The target is a protein from unclassified Candidatus Saccharibacteria that contains the N-terminal domain of an ATP synthase F1 delta/epsilon subunit. Its binding site spans beta strands and neighbouring loops, with a mix of aromatic, aliphatic and charged side chains.

Target sequence: MSPDQTMQVKVFAPFKVYYEGPAKSLSGVNDTGPFDILAGHKNFMSLLKPGELAVTTPDHREIKLPIKRGVMHVKADKITVFLDV

The binder is a nanobody with this starting sequence: EVQLVESGGRLVRTGGSLRLSCAASGFTVSTYDMGWFRQAPGKEREVVAAIIALFNFAWHADFVKGRFTISRDNAKNTVYLQMNSLKPEDTAVYYCAAEDEERITPSNLKIYWGQGTQVTVSS

Predicted complex (target, then binder):
């Protein structure tokens, strides 16, 4: 997978969207420690630990969200993060 | 056409129980994020509970945890809110809401709302 490919990311709580749009990467913390996800990543689901969720947009902006808990689903270059679990 | 029809709201005593129903048509409830909101007089509408379709996960706001339970019956295409240990502060119009979480489209996704059902909790 090319590092220039993008993913589609949605970060939300019930009926509230914090971010929805393209991303080059998404970073956070789970039970295995810090992680980064880029396009082409295999499917998985992960619980997120307290820390900073960071989305890097194709225009190289970083969107940083402090979170307490969350659940993340990665499939076919779509990342969906539900907060407040 | 997407439609949500709430029912079950009525007058109940403090400490009582009530189950609200939301019958859905025009879509399959298991594929949408489904939720309950409430709005008391003079207050903003607030989310009470939701089922997040992608994760098959039931979420409840802290102010109702342990008292209210959202559930759904896919065969009846219906979502429920079981309300126990009701308090006067729970008095509100309760609305069913639906949103298609799986769509990846620009910000034109809409929340569909029912007409609401009145719940009144007396002392």

Structures and binding outcomes alike are computed predictions, not measurements. Numbering runs sequentially along each chain and follows no antibody scheme. Each trial mutates the parent sequence, meaning the best nanobody so far, and is judged against it.

Thr105, in the CDR3 loop, only grazes target Glu20. Is T105S a help, a hindrance, or neither for binding?

Result: Neither, the prediction says. Ser105 makes no steady contact and binder Ile104 leaves target Lys78, so both contacts seem dispensable.

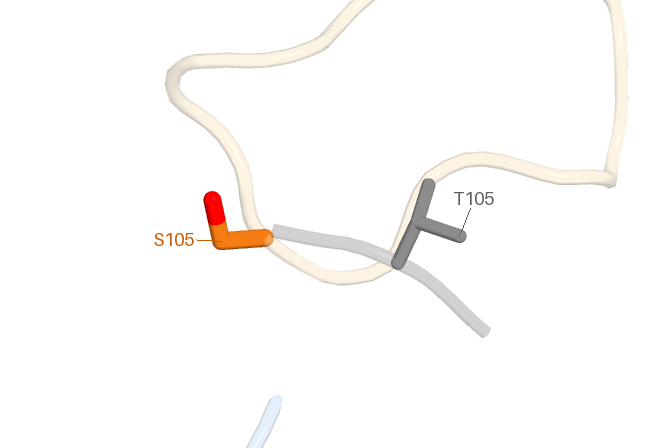
T105S, with the old side chain (gray) laid onto the pose of the new (orange); target residues, blue elsewhere, are too distant to appear. Throughout, dashed lines are the polar contacts of just the one model drawn; the text counts only contacts that most of the models share.

Ile104 in CDR3 rests against target Lys78. Does I104D make a better, worse or equivalent binder?

Result: Equivalent, as modelled. Asp104 only brushes Lys78, while binder Ala50 gains contact with target Pro14. Placing opposite charges nearby apparently offers no net advantage.

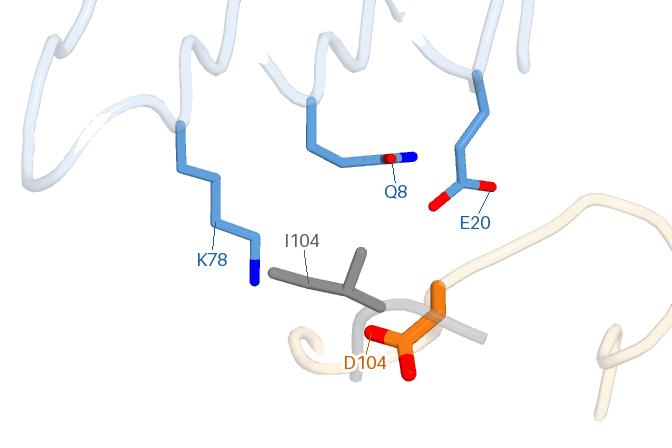
I104D near target Gln8, Glu20 and Lys78.

Ile52 in CDR2 sits against target Phe12 and Phe82. How does I52R alter recognition of the target?

Result: Predicted recognition worsens greatly, and no reliable pose emerges. A long, charged arginine probably suits these nonpolar rings poorly.

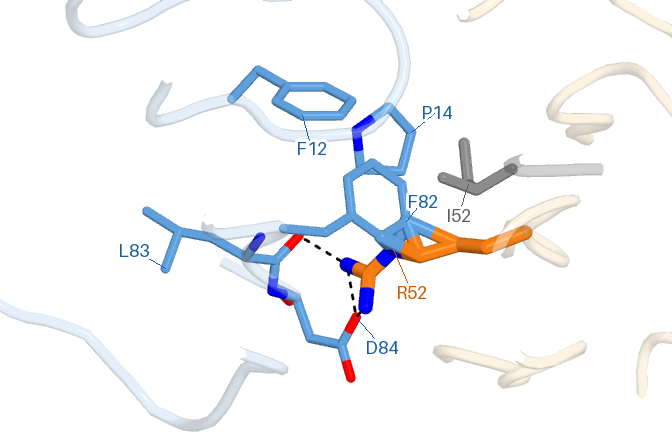
I52R with target Phe12, Pro14, Phe82 and Asp84.

Glu99 in CDR3 leans on target Phe15. What is your verdict on E99V: help, hindrance or neither?

Result: Neither, really, in the model. Val99 still meets Phe15, suggesting that this contact needs no charge. Other contacts shift without net benefit.

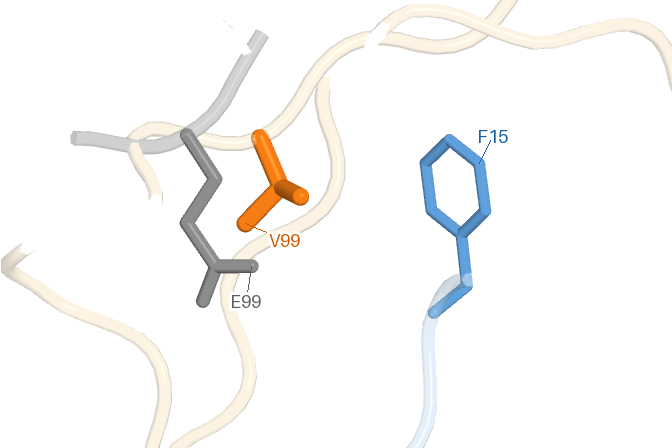
E99V beside target Phe15.

Gly35 in CDR1 lightly touches target Phe15. Is the G35W binder better, worse or equivalent?

Result: Worse by prediction, with an uncertain pose. There is probably too little room for tryptophan where glycine has no side chain.

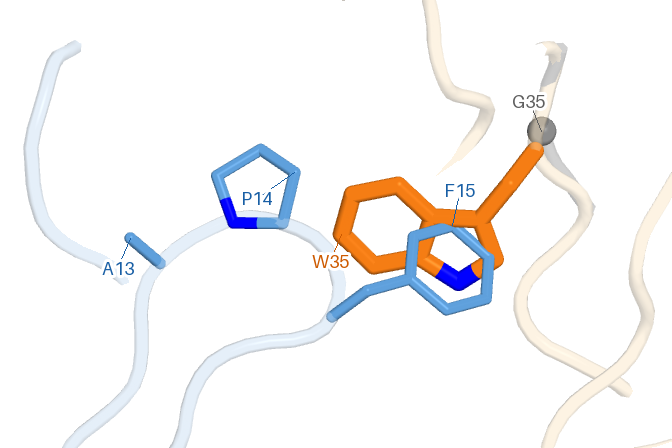
G35W laid onto the parent's pose, near target Ala13, Pro14 and Phe15.

Phe55 in CDR2 nestles among target Met45, Val71, His73, Thr80 and Phe82. What does F55K do to recognition?

Result: Computed recognition worsens sharply, leaving no dependable pose. Lysine would bring a charge into a largely nonpolar patch, a likely penalty on top of losing the ring.

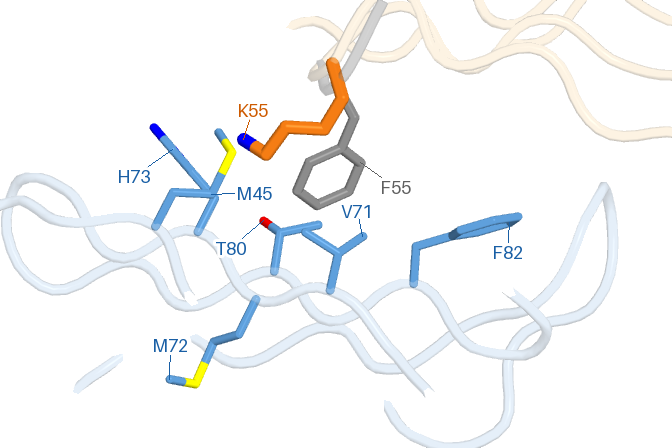
F55K laid onto the parent's pose, among target Met45, Val71, His73 and Phe82.

Serine offers a small, uncharged replacement for Phe55 in that same patch. Does F55S help, hinder or do neither?

Result: A large predicted hindrance, again without a reliable pose. Since no charge is added, losing the ring's packing seems costly in itself.

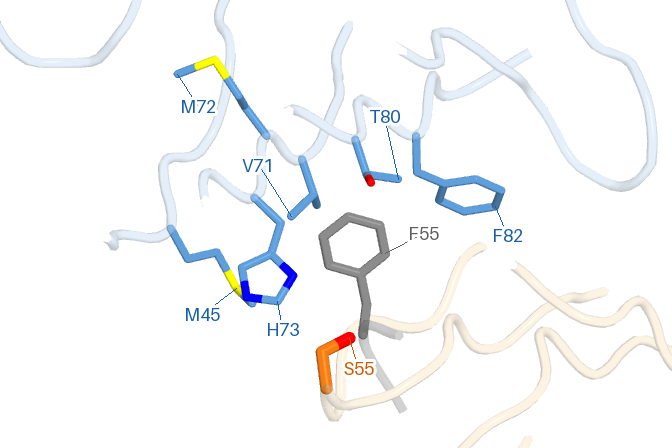
F55S among target Met45, Val71, His73 and Phe82.

Back at Ile52, against target Phe12 and Phe82, is I52M better, worse or equivalent?

Result: Worse in the model, which cannot place the binder confidently. Methionine is also hydrophobic, so isoleucine's compact, branched shape may matter.

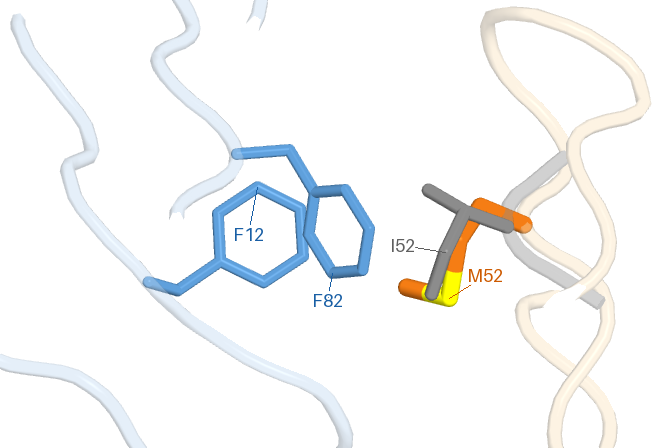
I52M beside target Phe12 and Phe82.

Glu101 in CDR3 skims target Lys10 and Lys78. How does E101Q change recognition?

Result: Predicted recognition improves, and E101Q enters the parent sequence. Gln101 still only skims Lys10, so its own contacts do not explain the gain. Changes elsewhere may contribute: binder Ala50 meets target Pro14, and binder Trp59 gains a hydrogen bond to target Asp84.

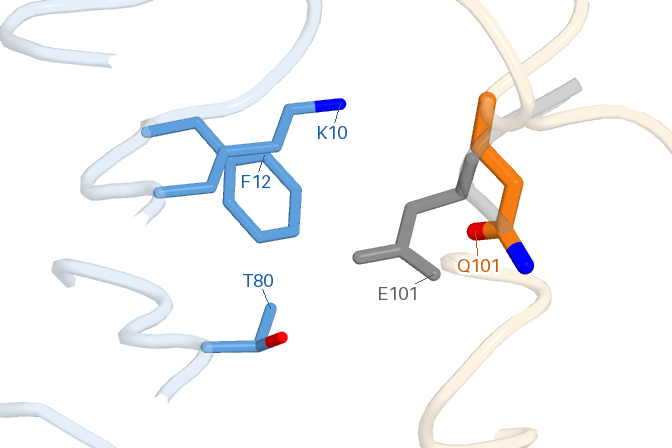
E101Q near target Lys10, Phe12 and Thr80.

Ile104 now just brushes target Glu20. Is I104S a help, a hindrance or neither?

Result: A predicted help, and it is carried forward. Ser104 forms a backbone hydrogen bond with target Lys10, and binder Pro106 settles onto target Val17 and Tyr19. The smaller side chain may let CDR3 lie closer to the strands.

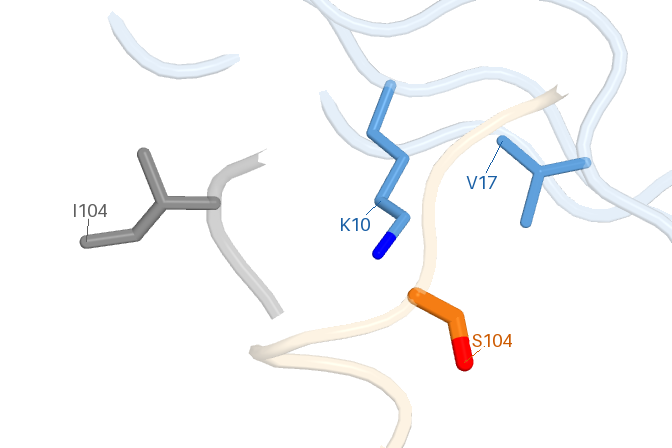
I104S near target Lys10 and Val17, with the old binder laid onto the new pose.

Gln101 now lies against target Lys10 and Phe12, making both backbone and side-chain hydrogen bonds with the lysine. Is Q101S better, worse or equivalent?

Result: A worse binder is predicted. Ser101 keeps only the backbone bond, and binder Ser104 loses its bond to Lys10. Glutamine's reach probably helps hold the loop in place.

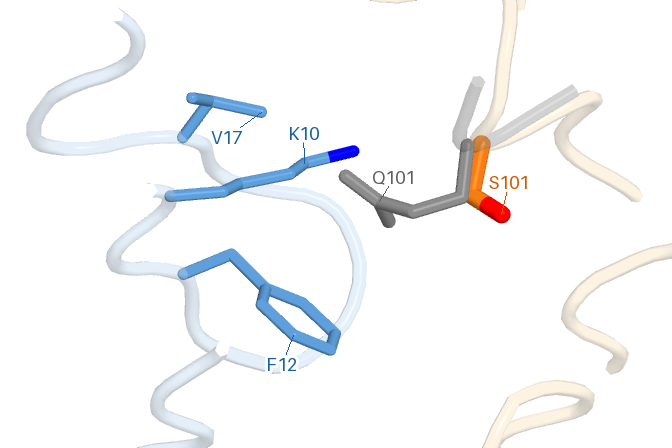
Q101S with target Lys10, Phe12 and Val17.

Asp33 in CDR1 makes glancing contact with target Phe12 and Phe15. How does D33L affect recognition?

Result: Modelled recognition worsens. Leu33 presses on both rings, but binder Gln101 and Ser104 each lose a hydrogen bond to target Lys10. The added packing may come at the cost of CDR3's fit.

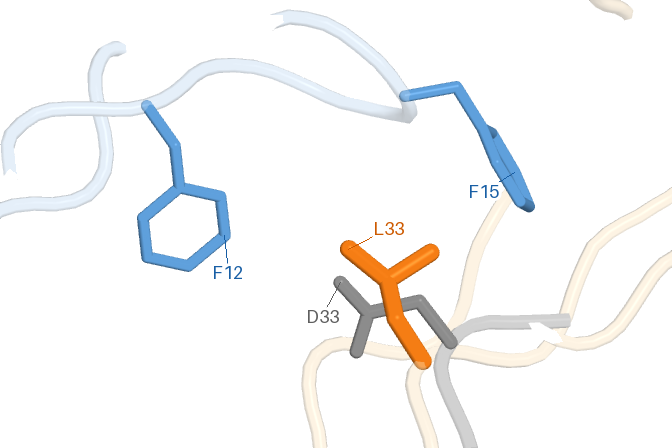
D33L beside target Phe12 and Phe15.

Leu54 in CDR2 rests on target Thr80. Would you call L54F a help, a hindrance or neither?

Result: A large predicted help, and L54F joins the parent sequence. Phe54 reaches target His73 as well as Thr80, while binder Phe55 gains contact with target Thr80 and binder Phe57 with target Val71. The broad ring plausibly covers the strand surface better and helps seat its neighbours.

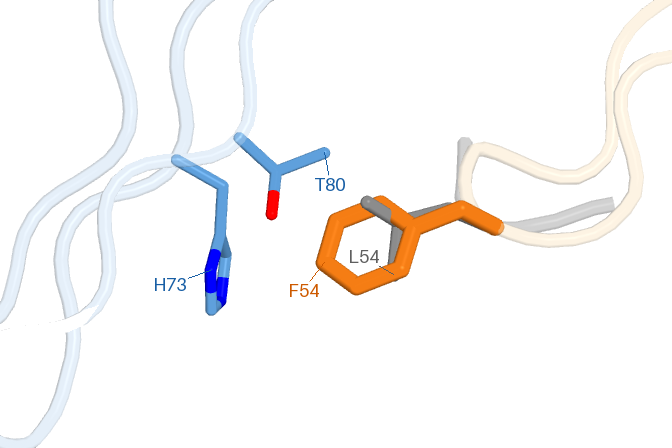
L54F with target His73 and Thr80.

Pro106 in CDR3 lies along target Val17, Tyr18 and Tyr19. Does P106V give a better, worse or equivalent binder?

Result: Equivalent, by computation. Val106 touches the same residues, so proline's rigid ring appears unnecessary.

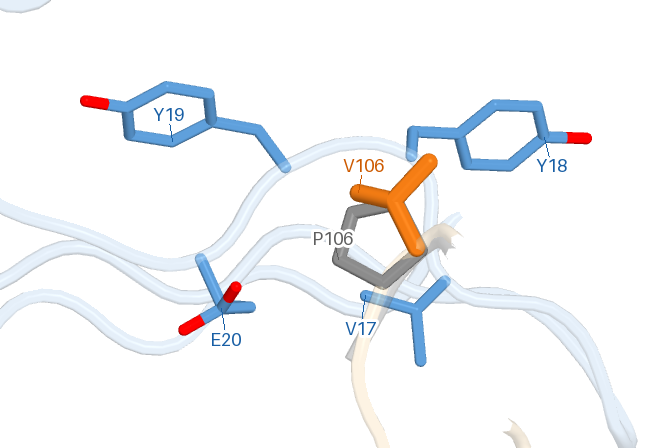
P106V along target Val17, Tyr18 and Tyr19.

Phe55 now contacts target Phe12 along with Met45, Val71, His73, Thr80 and Phe82. How does F55R alter recognition?

Result: Recognition is predicted to worsen greatly. Arg55 keeps only Met45, and CDR3 loses some contact with target Lys10. As with lysine, a long, charged side chain seems unable to replace the ring.

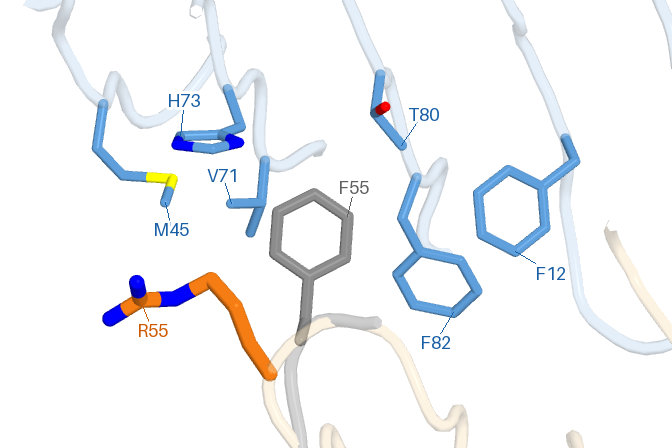
F55R among target Phe12, Met45, Val71, His73 and Phe82.

Ala50 in CDR2 sits against target Phe15. Does A50I help, hinder or do neither?

Result: A large hindrance in the model, although Ile50 touches both Pro14 and Phe15 of the target. Binder Pro106 loses target Tyr18, but the contacts hardly explain so big a drop. Crowding is one possibility.

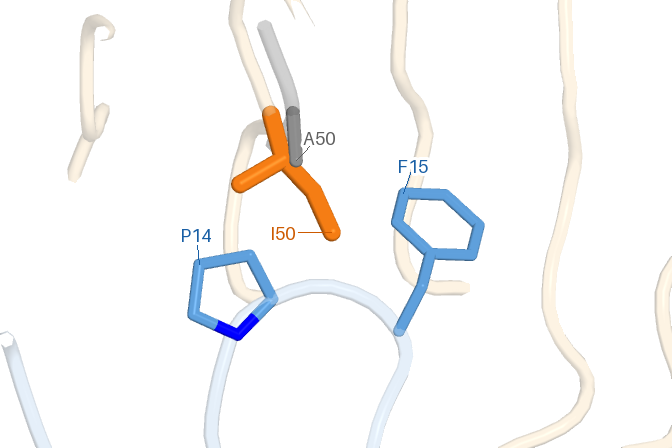
A50I beside target Pro14 and Phe15.

Returning to Pro106, on target Val17, Tyr18 and Tyr19, is P106S better, worse or equivalent?

Result: Equivalent binding is expected. Ser106 retains only Val17, suggesting that the tyrosine contacts add little.

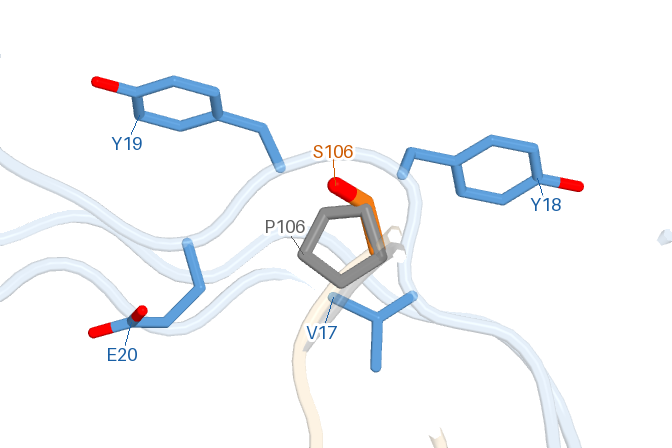
P106S near target Val17, Tyr18 and Tyr19.

Phe57 in CDR2 leans on target Val71 and Phe82. What happens to recognition with F57E?

Result: Predicted recognition worsens. Glu57 merely grazes Val71, probably because a carboxylate prefers water to this hydrophobic surface.

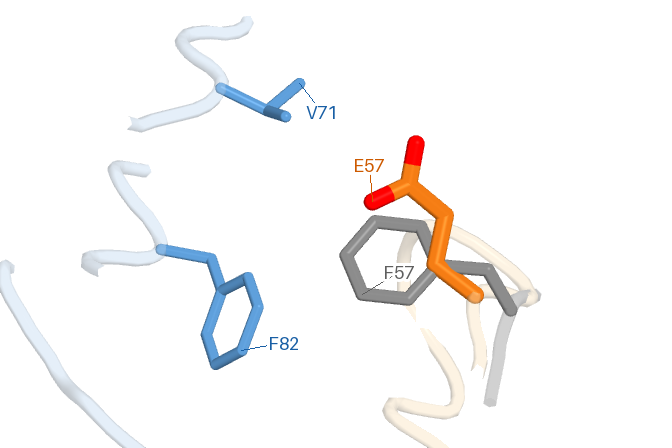
F57E near target Val71 and Phe82.

Ile52 still meets target Phe12 and Phe82. Is I52L, a swap between isomers, a help, a hindrance or neither?

Result: A large predicted hindrance. Leu52 touches the same rings, so the contacts do not explain it. Taken with arginine and methionine, it suggests that the site favours isoleucine's branching next to the backbone.

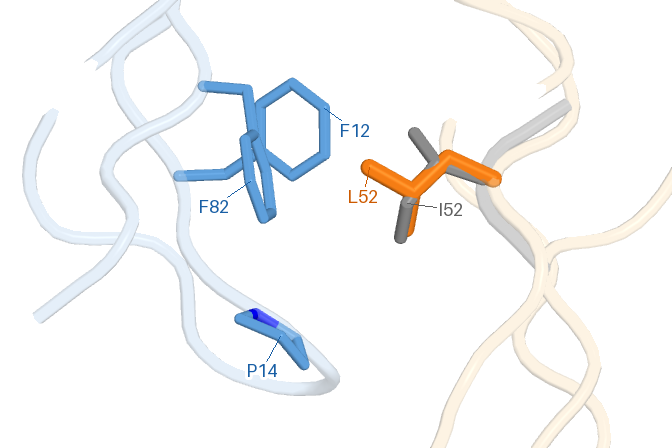
I52L with target Phe12, Pro14 and Phe82.

The best design overall carries E101Q, I104S and L54F. It is predicted to bind far better than the start, with a confidently modelled interface.

Final sequence: EVQLVESGGRLVRTGGSLRLSCAASGFTVSTYDMGWFRQAPGKEREVVAAIIAFFNFAWHADFVKGRFTISRDNAKNTVYLQMNSLKPEDTAVYYCAAEDQERSTPSNLKIYWGQGTQVTVSS

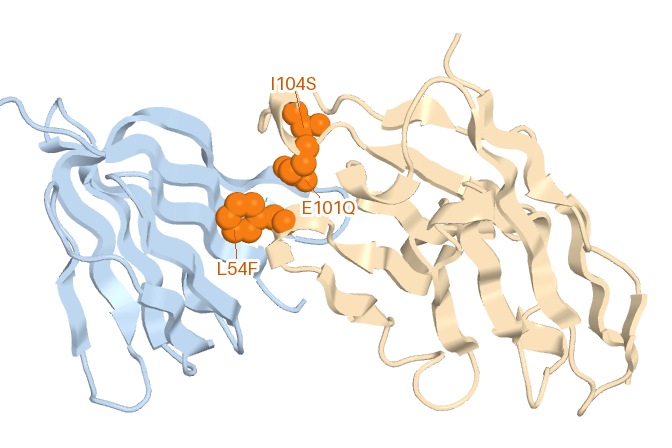
The final complex, with the target pale blue, the binder pale orange and the mutated side chains as orange spheres.

The predictions favour a binder with a hydrophobic, largely aromatic CDR2: Phe54 on target His73 and Thr80, Phe55 and Phe57 around target Val71 and Phe82, and specifically isoleucine at 52 against target Phe12 and Phe82. Binder Trp59, Phe37 and Ile111 also line the interface but are untested. In CDR3, they favour glutamine at 101 and a small serine at 104, both hydrogen bonding with target Lys10, while positions 99, 105 and 106 tolerate the replacements tried.

They argue against swapping the rings at binder positions 55 and 57 for polar or charged side chains, reshaping position 52, enlarging Gly35 or Ala50 beside target Phe15, and putting leucine at 33. Extra hydrophobic contact appears to pay only where the side chain fits.